Mutations in a minibinder against a thioesterase domain-containing protein

A phenylalanine on a helix near the target's C-terminus was the landmark of this site, surrounded by hydrophobic side chains from the starting binder. Elsewhere the site offered a methionine-bearing surface and a basic stretch of arginine and lysine. The target was a thioesterase domain-containing protein, and the binder was a helical minibinder of 67 residues. All structures and changes in binding described here were predicted, and none was measured.

Target sequence: MSDIASDAPETLTDEAILARFRASKRQPTGSQTLGFELLAVRQADREVEVGFAARADLLCNPMGQIQGGYVCAMLDECMSVAGMITSGMTHVVPTLEMKTSFLRPAMPGPLRGVGRVVKWGRTICFMEGELYDAEGRLLAKSTGTAIPTPFANFKKA

Starting binder: NPNLAFIKLSREELREAEKNGGIDLVMFALFYLAADPSVSPEDRARAQELYDIVSDPDAFEEYVAQQ

Backbone model:
Amino acid sequence: MSDIASDAPETLTDEAILARFRASKRQPTGSQTLGFELLAVRQADREVEVGFAARADLLCNPMGQIQGGYVCAMLDECMSVAGMITSGMTHVVPTLEMKTSFLRPAMPGPLRGVGRVVKWGRTICFMEGELYDAEGRLLAKSTGTAIPTPFANFKKA
Amino acid sequence: NPNLAFIKLSREELREAEKNGGIDLVMFALFYLAADPSVSPEDRARAQELYDIVSDPDAFEEYVAQQ
């Protein structure tokens, strides 16, 4: 799984993963709510870029800013997708804990997130997330931990 | 390969997965199986067929309604 030293037929390329996400007409309802779109995959860096088309009529607080809980959800999704892709698309990474620093108000519209796996441990995965506005300003950042869980475990549950 | 169970899901099981929110996980597992060269060509082809169905809600609805 973590052996990505070759482009052997046993591993998906960054382009193949991105193409599959873009071709799918289905996505989780949470991702749909956030306006999720996978923008880039960089498996060598354990990193992804994600777009969020954040709807003003869905995600905002009374001041017209994206509610902080949704900012956390965006960051959680960035980190989780990075984790799933780092696993070679064999594991989900249920979050154990995340901490978010809110650095600027997040306004509705197009946002860009970055998710990264910092350490893929045997039991615990450590991740980071960053959220940017259209001008490239850092809006929020998170750290998180998760327990990588094989897809097969959920077939039995 | 324990993920091979995902290509054997019945239409009823797929409908239940969509109802309970597990259909996206099924889709991700099929995506992996279809690209895994350690999986037989026959099983990879079946995984790809199911992935194409599950990843498209209209195709999925038609598929699970047939029987």

Each round mutated the best design so far, called the parent sequence, and was ranked against it. All mutations were in the binder.

1. The first round made P57D at the start of binder helix 5, where the proline rested against target K25 and R26. The variant ranked far worse. It could not be placed on the target with confidence, so there were no new contacts to read. An aspartate looks like a natural partner for basic residues, but the proline's ring and its restraint on the backbone may have mattered more than charge.

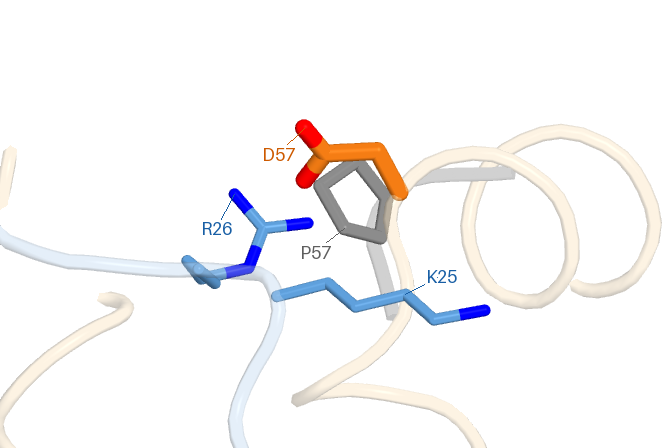
P57D laid onto the parent's pose beside target K25 and R26, with the old side chain gray, the new one orange and target residues blue. These views use one predicted model apiece and draw its polar contacts as dashes; a bond that most other predictions lack is treated as absent in the text.

2. F6R replaced a helix 1 phenylalanine that lay against the target's landmark F151, along with A152 and K155. This design ranked far worse than the parent sequence and had no reliable binding mode. Arginine probably made a poor cover for the nonpolar patch, and it would have brought a positive charge near K155.

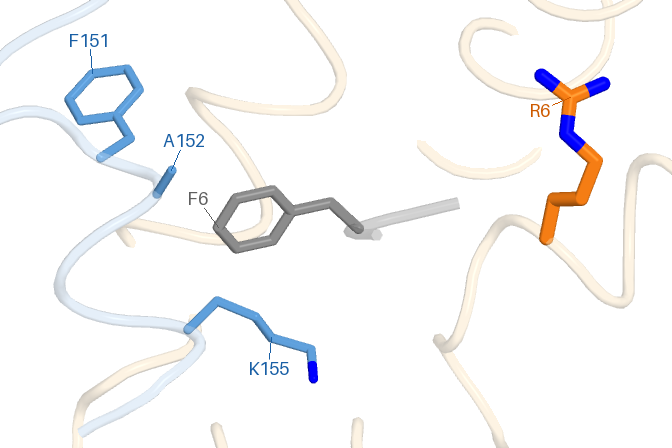
F6R laid onto the parent's pose, with target F151, A152 and K155.

3. M27E put an acid in helix 3, where the methionine had leaned on target R26. The ranking hardly moved, and the mutation was not kept. The glutamate lay against target R20, formed a salt bridge with it and hydrogen-bonded to S24. Nearby, binder F28 gained contact with target R20 and F21, while binder F31 lost I17 and M89. The gains and losses may simply have cancelled.

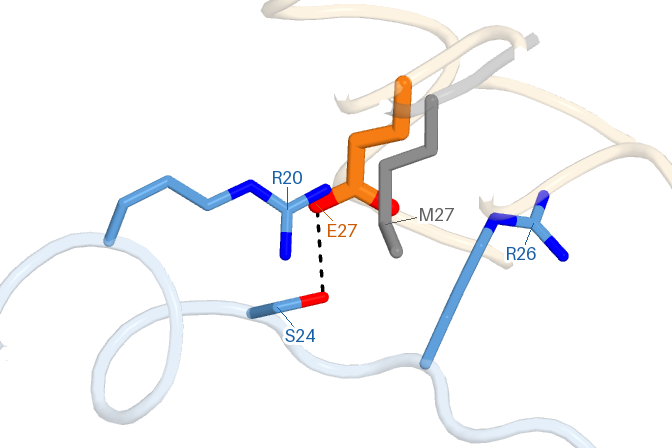
M27E with target R20, S24 and R26.

4. L25F enlarged a helix 3 leucine that sat against target F151 and F154. It ranked worse. No dependable pose emerged, so the cause is uncertain, but a rigid ring may have been too bulky for the space beside those target phenylalanines.

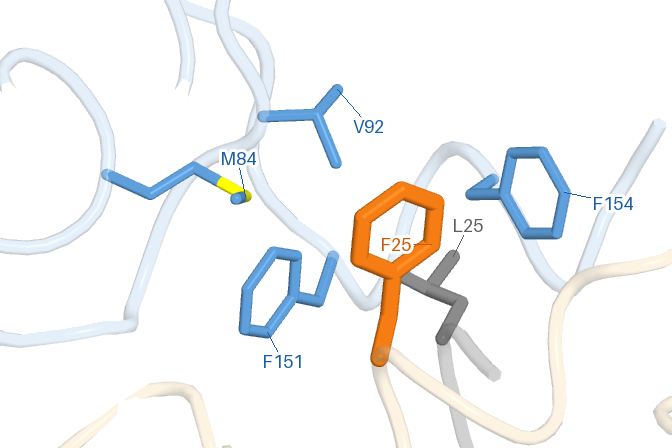
L25F with target M84, V92, F151 and F154.

5. P37L changed the loop after helix 3, where the proline touched target P9 and E10. The result was about level with the parent sequence, which stayed in place. Leucine retained only the E10 contact, suggesting that neither the proline ring nor its contact with P9 contributed much here.

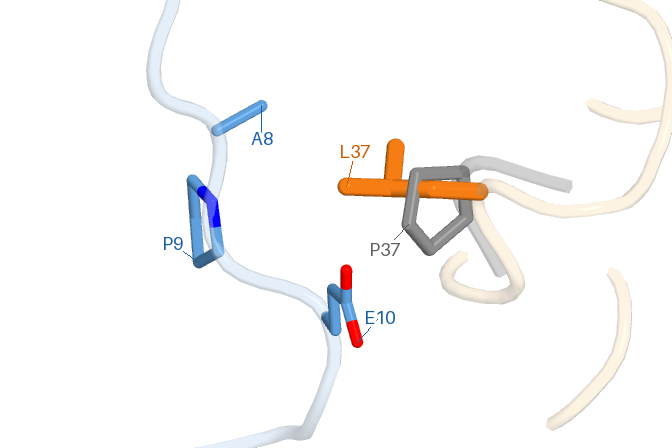
P37L with target A8, P9 and E10.

6. Y32R exchanged a helix 3 tyrosine that lay on target M89 and T90. The variant ranked better and became the parent sequence. Arginine preserved that packing, reached target P9 and hydrogen-bonded to the backbone of D7 and G88. Its aliphatic stem could apparently stand in for the ring, while its guanidinium group donated hydrogen bonds to backbone carbonyls. Elsewhere binder D24 picked up target Q27, although binder Y51 and S55 gave up some of their contacts.

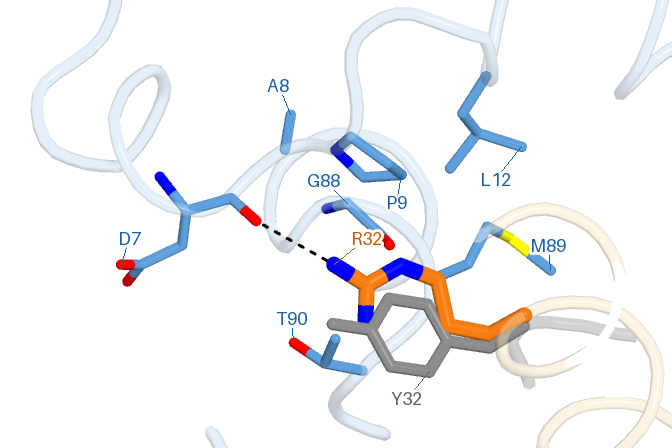
Y32R with target D7, P9, G88, M89 and T90.

7. M27Y/P57Q changed a methionine that now only grazed target R20, S24 and R26, together with a proline that rested on K25. The pair ranked far worse. The tyrosine lay against target R26 and the glutamine hydrogen-bonded to it, while binder D24 lost Q27. These contacts did not explain so large a drop. Removing the proline was a plausible cause, given round 1, but the tyrosine's share could not be separated out.

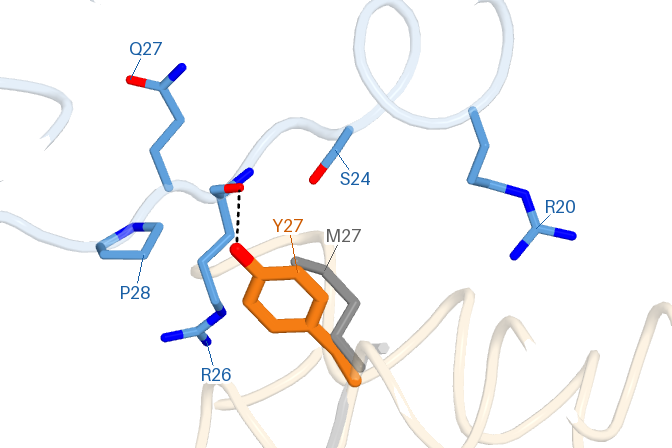
M27Y with target R20, S24, R26, Q27 and P28.

8. F6V/F28L exchanged two aromatic residues for aliphatic ones. Binder F6 had covered target F151, A152 and K155, and F28 had touched R20, M84, M89 and F151. The design ranked far worse than its parent. Valine made no lasting contact with the target, and leucine held only M84 and F151. Reduced hydrophobic coverage was the likely cost, despite new contacts from binder L25 to target V92 and from R32 to L12. Either mutation, or both, could have been responsible.

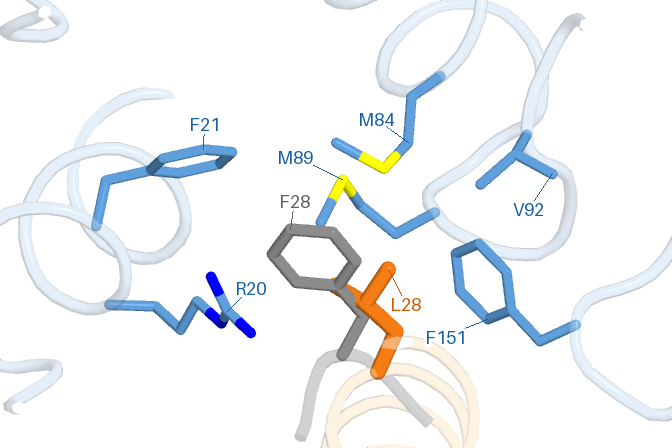
F28L with target R20, F21, M84, M89, V92 and F151.

9. I23E placed an acid early in helix 3, where isoleucine had lain along target R26. It ranked far worse, even though the glutamate stayed against R26 and added a salt bridge. The contacts alone did not account for this. Binder E18 had paired with that arginine from the start, so another carboxylate may have added little while crowding like charges and paying to shed its water.

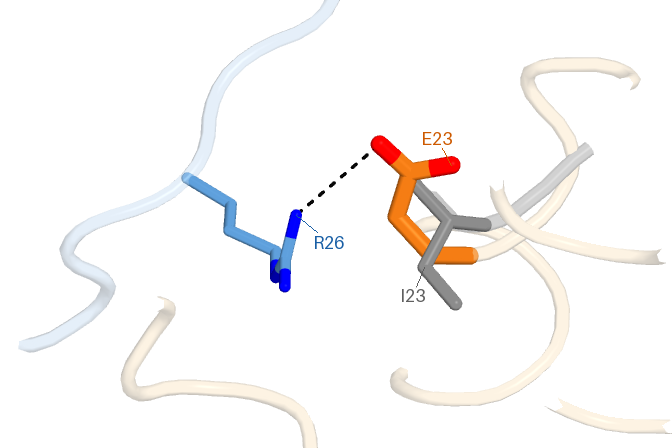
I23E with target R26.

10. P2A altered the start of helix 1, where proline touched target A152. The alanine version ranked worse. It had no persistent contact of its own, and binder F6 also lost A152. The proline may have helped seat the end of the helix against this part of the target.

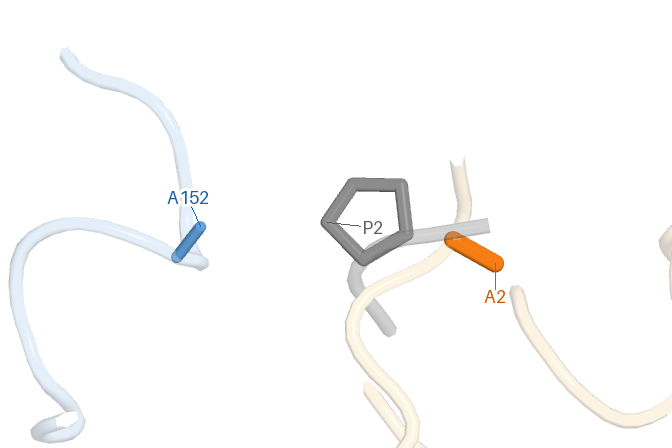
P2A with target A152.

11. Y51D replaced a helix 4 tyrosine that leaned on target R20. This one ranked better and was carried forward alongside Y32R. The aspartate formed a salt bridge with R20. Binder M27 also settled against that arginine, and binder S55 regained its contact with target S24 and its backbone hydrogen bond with R26. The short acid probably helped both by matching the charge and by letting its neighbours approach more closely.

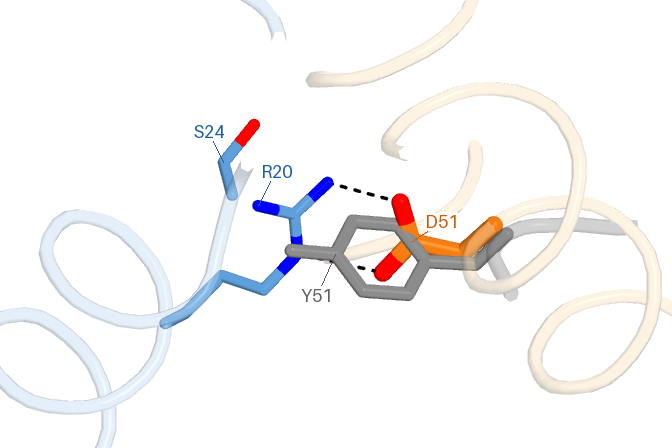
Y51D with target R20 and S24.

12. A5E introduced an acid in helix 1, where alanine touched target K155. The ranking was essentially unchanged, so alanine stayed. The glutamate formed no salt bridge with the lysine, nor any other stable contact, although binder A35 gained a backbone hydrogen bond to target T11. The longer side chain may have spent most of its time in solvent.

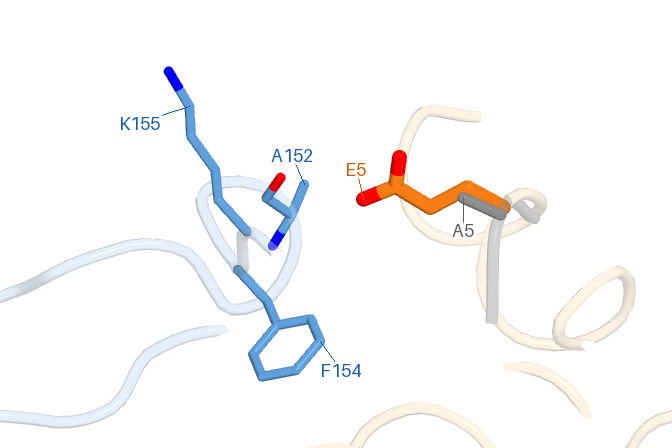
A5E with target A152, F154 and K155.

13. S55A removed the hydroxyl from a helix 4 serine that sat against target S24 and made backbone-to-backbone hydrogen bonds with K25 and R26. The variant ranked about the same and was not adopted. Alanine preserved all these interactions, as would be expected if the position worked mainly through its backbone and small size.

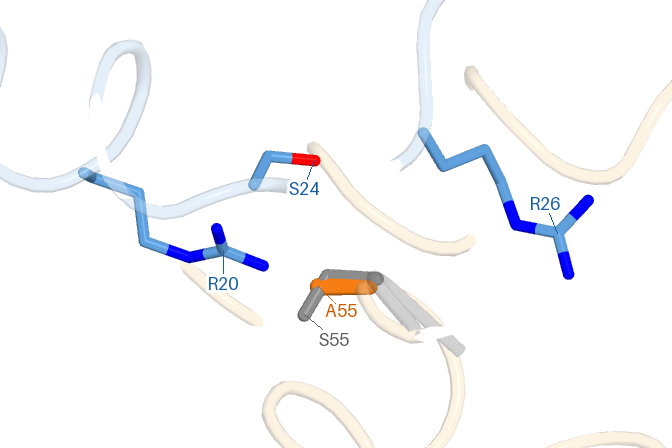
S55A with target R20, S24 and R26.

14. R32E reversed the charge of the binder arginine, which in this parent sequence lay on target M89 and T90 and hydrogen-bonded to the G88 backbone. The design ranked far worse, and its position on the target was left uncertain. Glutamate cannot ordinarily donate a hydrogen bond to a carbonyl and offers less packing surface than tyrosine or arginine, which may explain why it suited the position least.

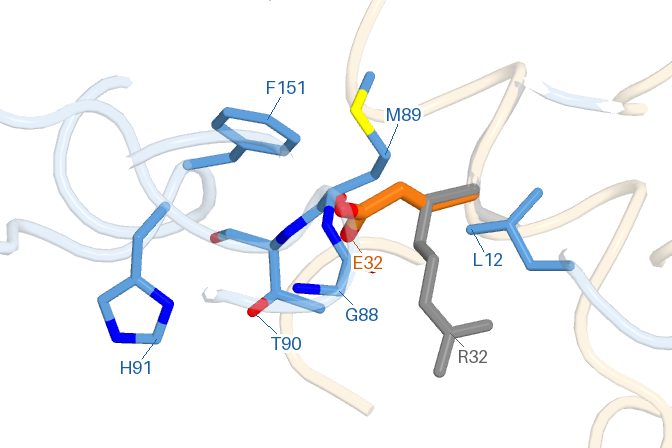
R32E laid onto the parent's pose, with target L12, G88, M89, T90, H91 and F151.

15. M27A/D56S changed a methionine that rested on target R20 and R26 and a loop aspartate that formed a salt bridge with K25. Together the mutations ranked far worse, with no trustworthy model of the complex. They presumably took both packing and charge pairing away from the basic stretch, but neither was tested alone.

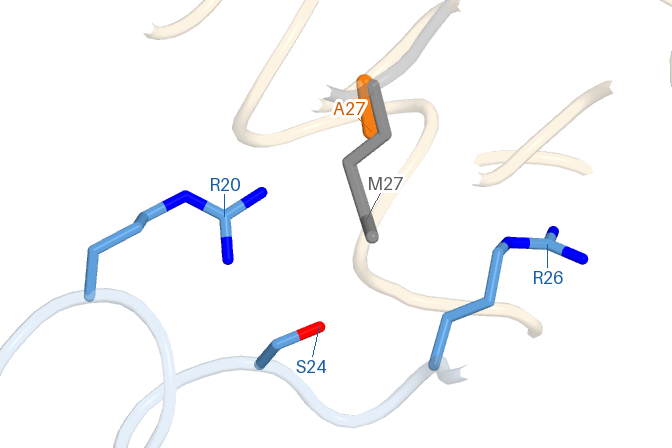
M27A laid onto the parent's pose, with target R20, S24 and R26.

16. N3L/L25I changed a helix 1 asparagine that only brushed target F151 and A152, and the helix 3 leucine against F151 and F154. The pair ranked better, and both mutations entered the parent sequence. Binder L3 now packed against F151 and A152, while I25 kept the leucine's partners and added V92. Farther away, binder R32 regained target P9, and A35 and P37 engaged T11. Fuller nonpolar coverage around F151 was the likely benefit, though the credit could not be divided between the mutations.

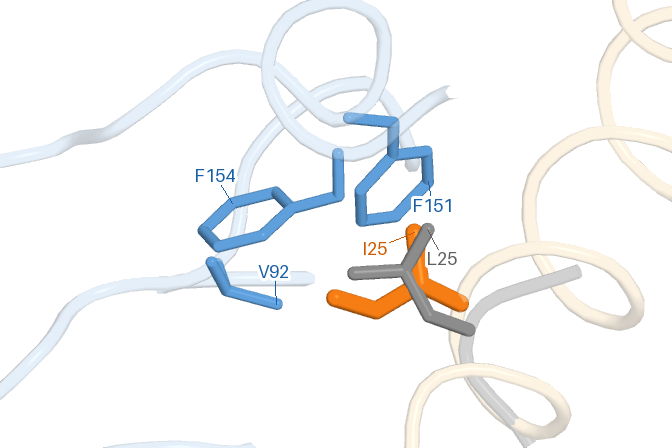
L25I with target V92, F151 and F154.

17. F6Y added a hydroxyl to the binder ring that covered target F151, A152 and K155. It ranked roughly even with the parent sequence, and phenylalanine was retained. Tyrosine stayed on F151 and hydrogen-bonded to its backbone, but no longer touched A152 or K155. The new bond appeared to make up for the lost packing and no more.

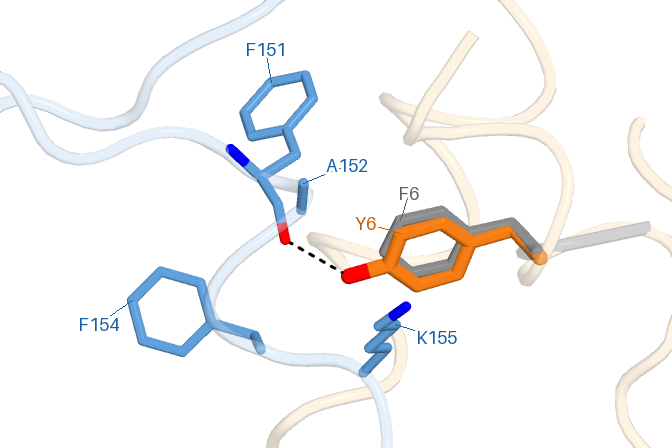
F6Y with target F151, A152, F154 and K155.

18. F28H put a smaller, more polar ring in helix 3, where phenylalanine now touched target F21, M84, M89 and F151. There was little difference in rank, and the parent sequence stood. Histidine reached the same residues, suggesting that a flat ring could fill this space without being strongly hydrophobic.

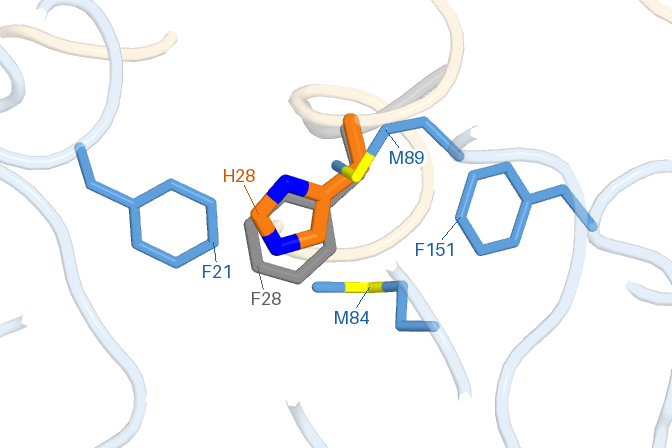
F28H with target F21, M84, M89 and F151.

The best design overall came from round 16 and carried N3L/L25I/Y32R/Y51D. It ranked far better than the starting binder, and its interface was predicted with confidence.

Final binder: NPLLAFIKLSREELREAEKNGGIDIVMFALFRLAADPSVSPEDRARAQELDDIVSDPDAFEEYVAQQ

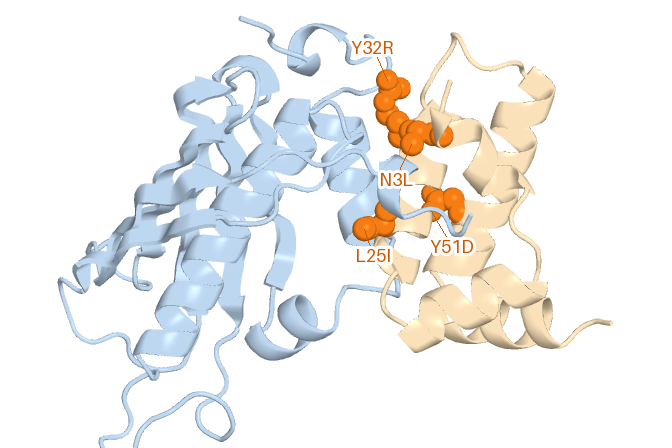
The final complex, with the target pale blue, the binder pale orange and the side chains that differ from the start shown as orange spheres.

Around target F151, the predictions favored close nonpolar coverage, supplied by binder P2, L3, F6, I25, F28 and A29, with F31 extending the packing to target L12, I17 and M89. Binder position 25 suited a branched aliphatic side chain over phenylalanine. Positions 6 and 28 accepted other rings, tyrosine and histidine respectively, whereas arginine at 6 or smaller aliphatic residues at both ranked far worse. At position 32 the preference was for arginine, which could lie across target M89 and T90 and donate a hydrogen bond to the G88 backbone. Glutamate was the residue to avoid there.

Along the target's basic stretch, the favored design paired binder D51 with R20, D56 with K25 and E18 with R26, supported by packing from I23 and M27 and backbone hydrogen bonds from V54 and S55. A nearby positive charge was not enough to justify an acid: one improved predicted binding at position 51, made little difference at 5 or 27, and was heavily penalized at 23 and 57. The predictions also favored keeping the helix-starting prolines at 2 and 57, and not trimming M27 and D56 together, while positions 5, 37 and 55 tolerated the substitutions tried.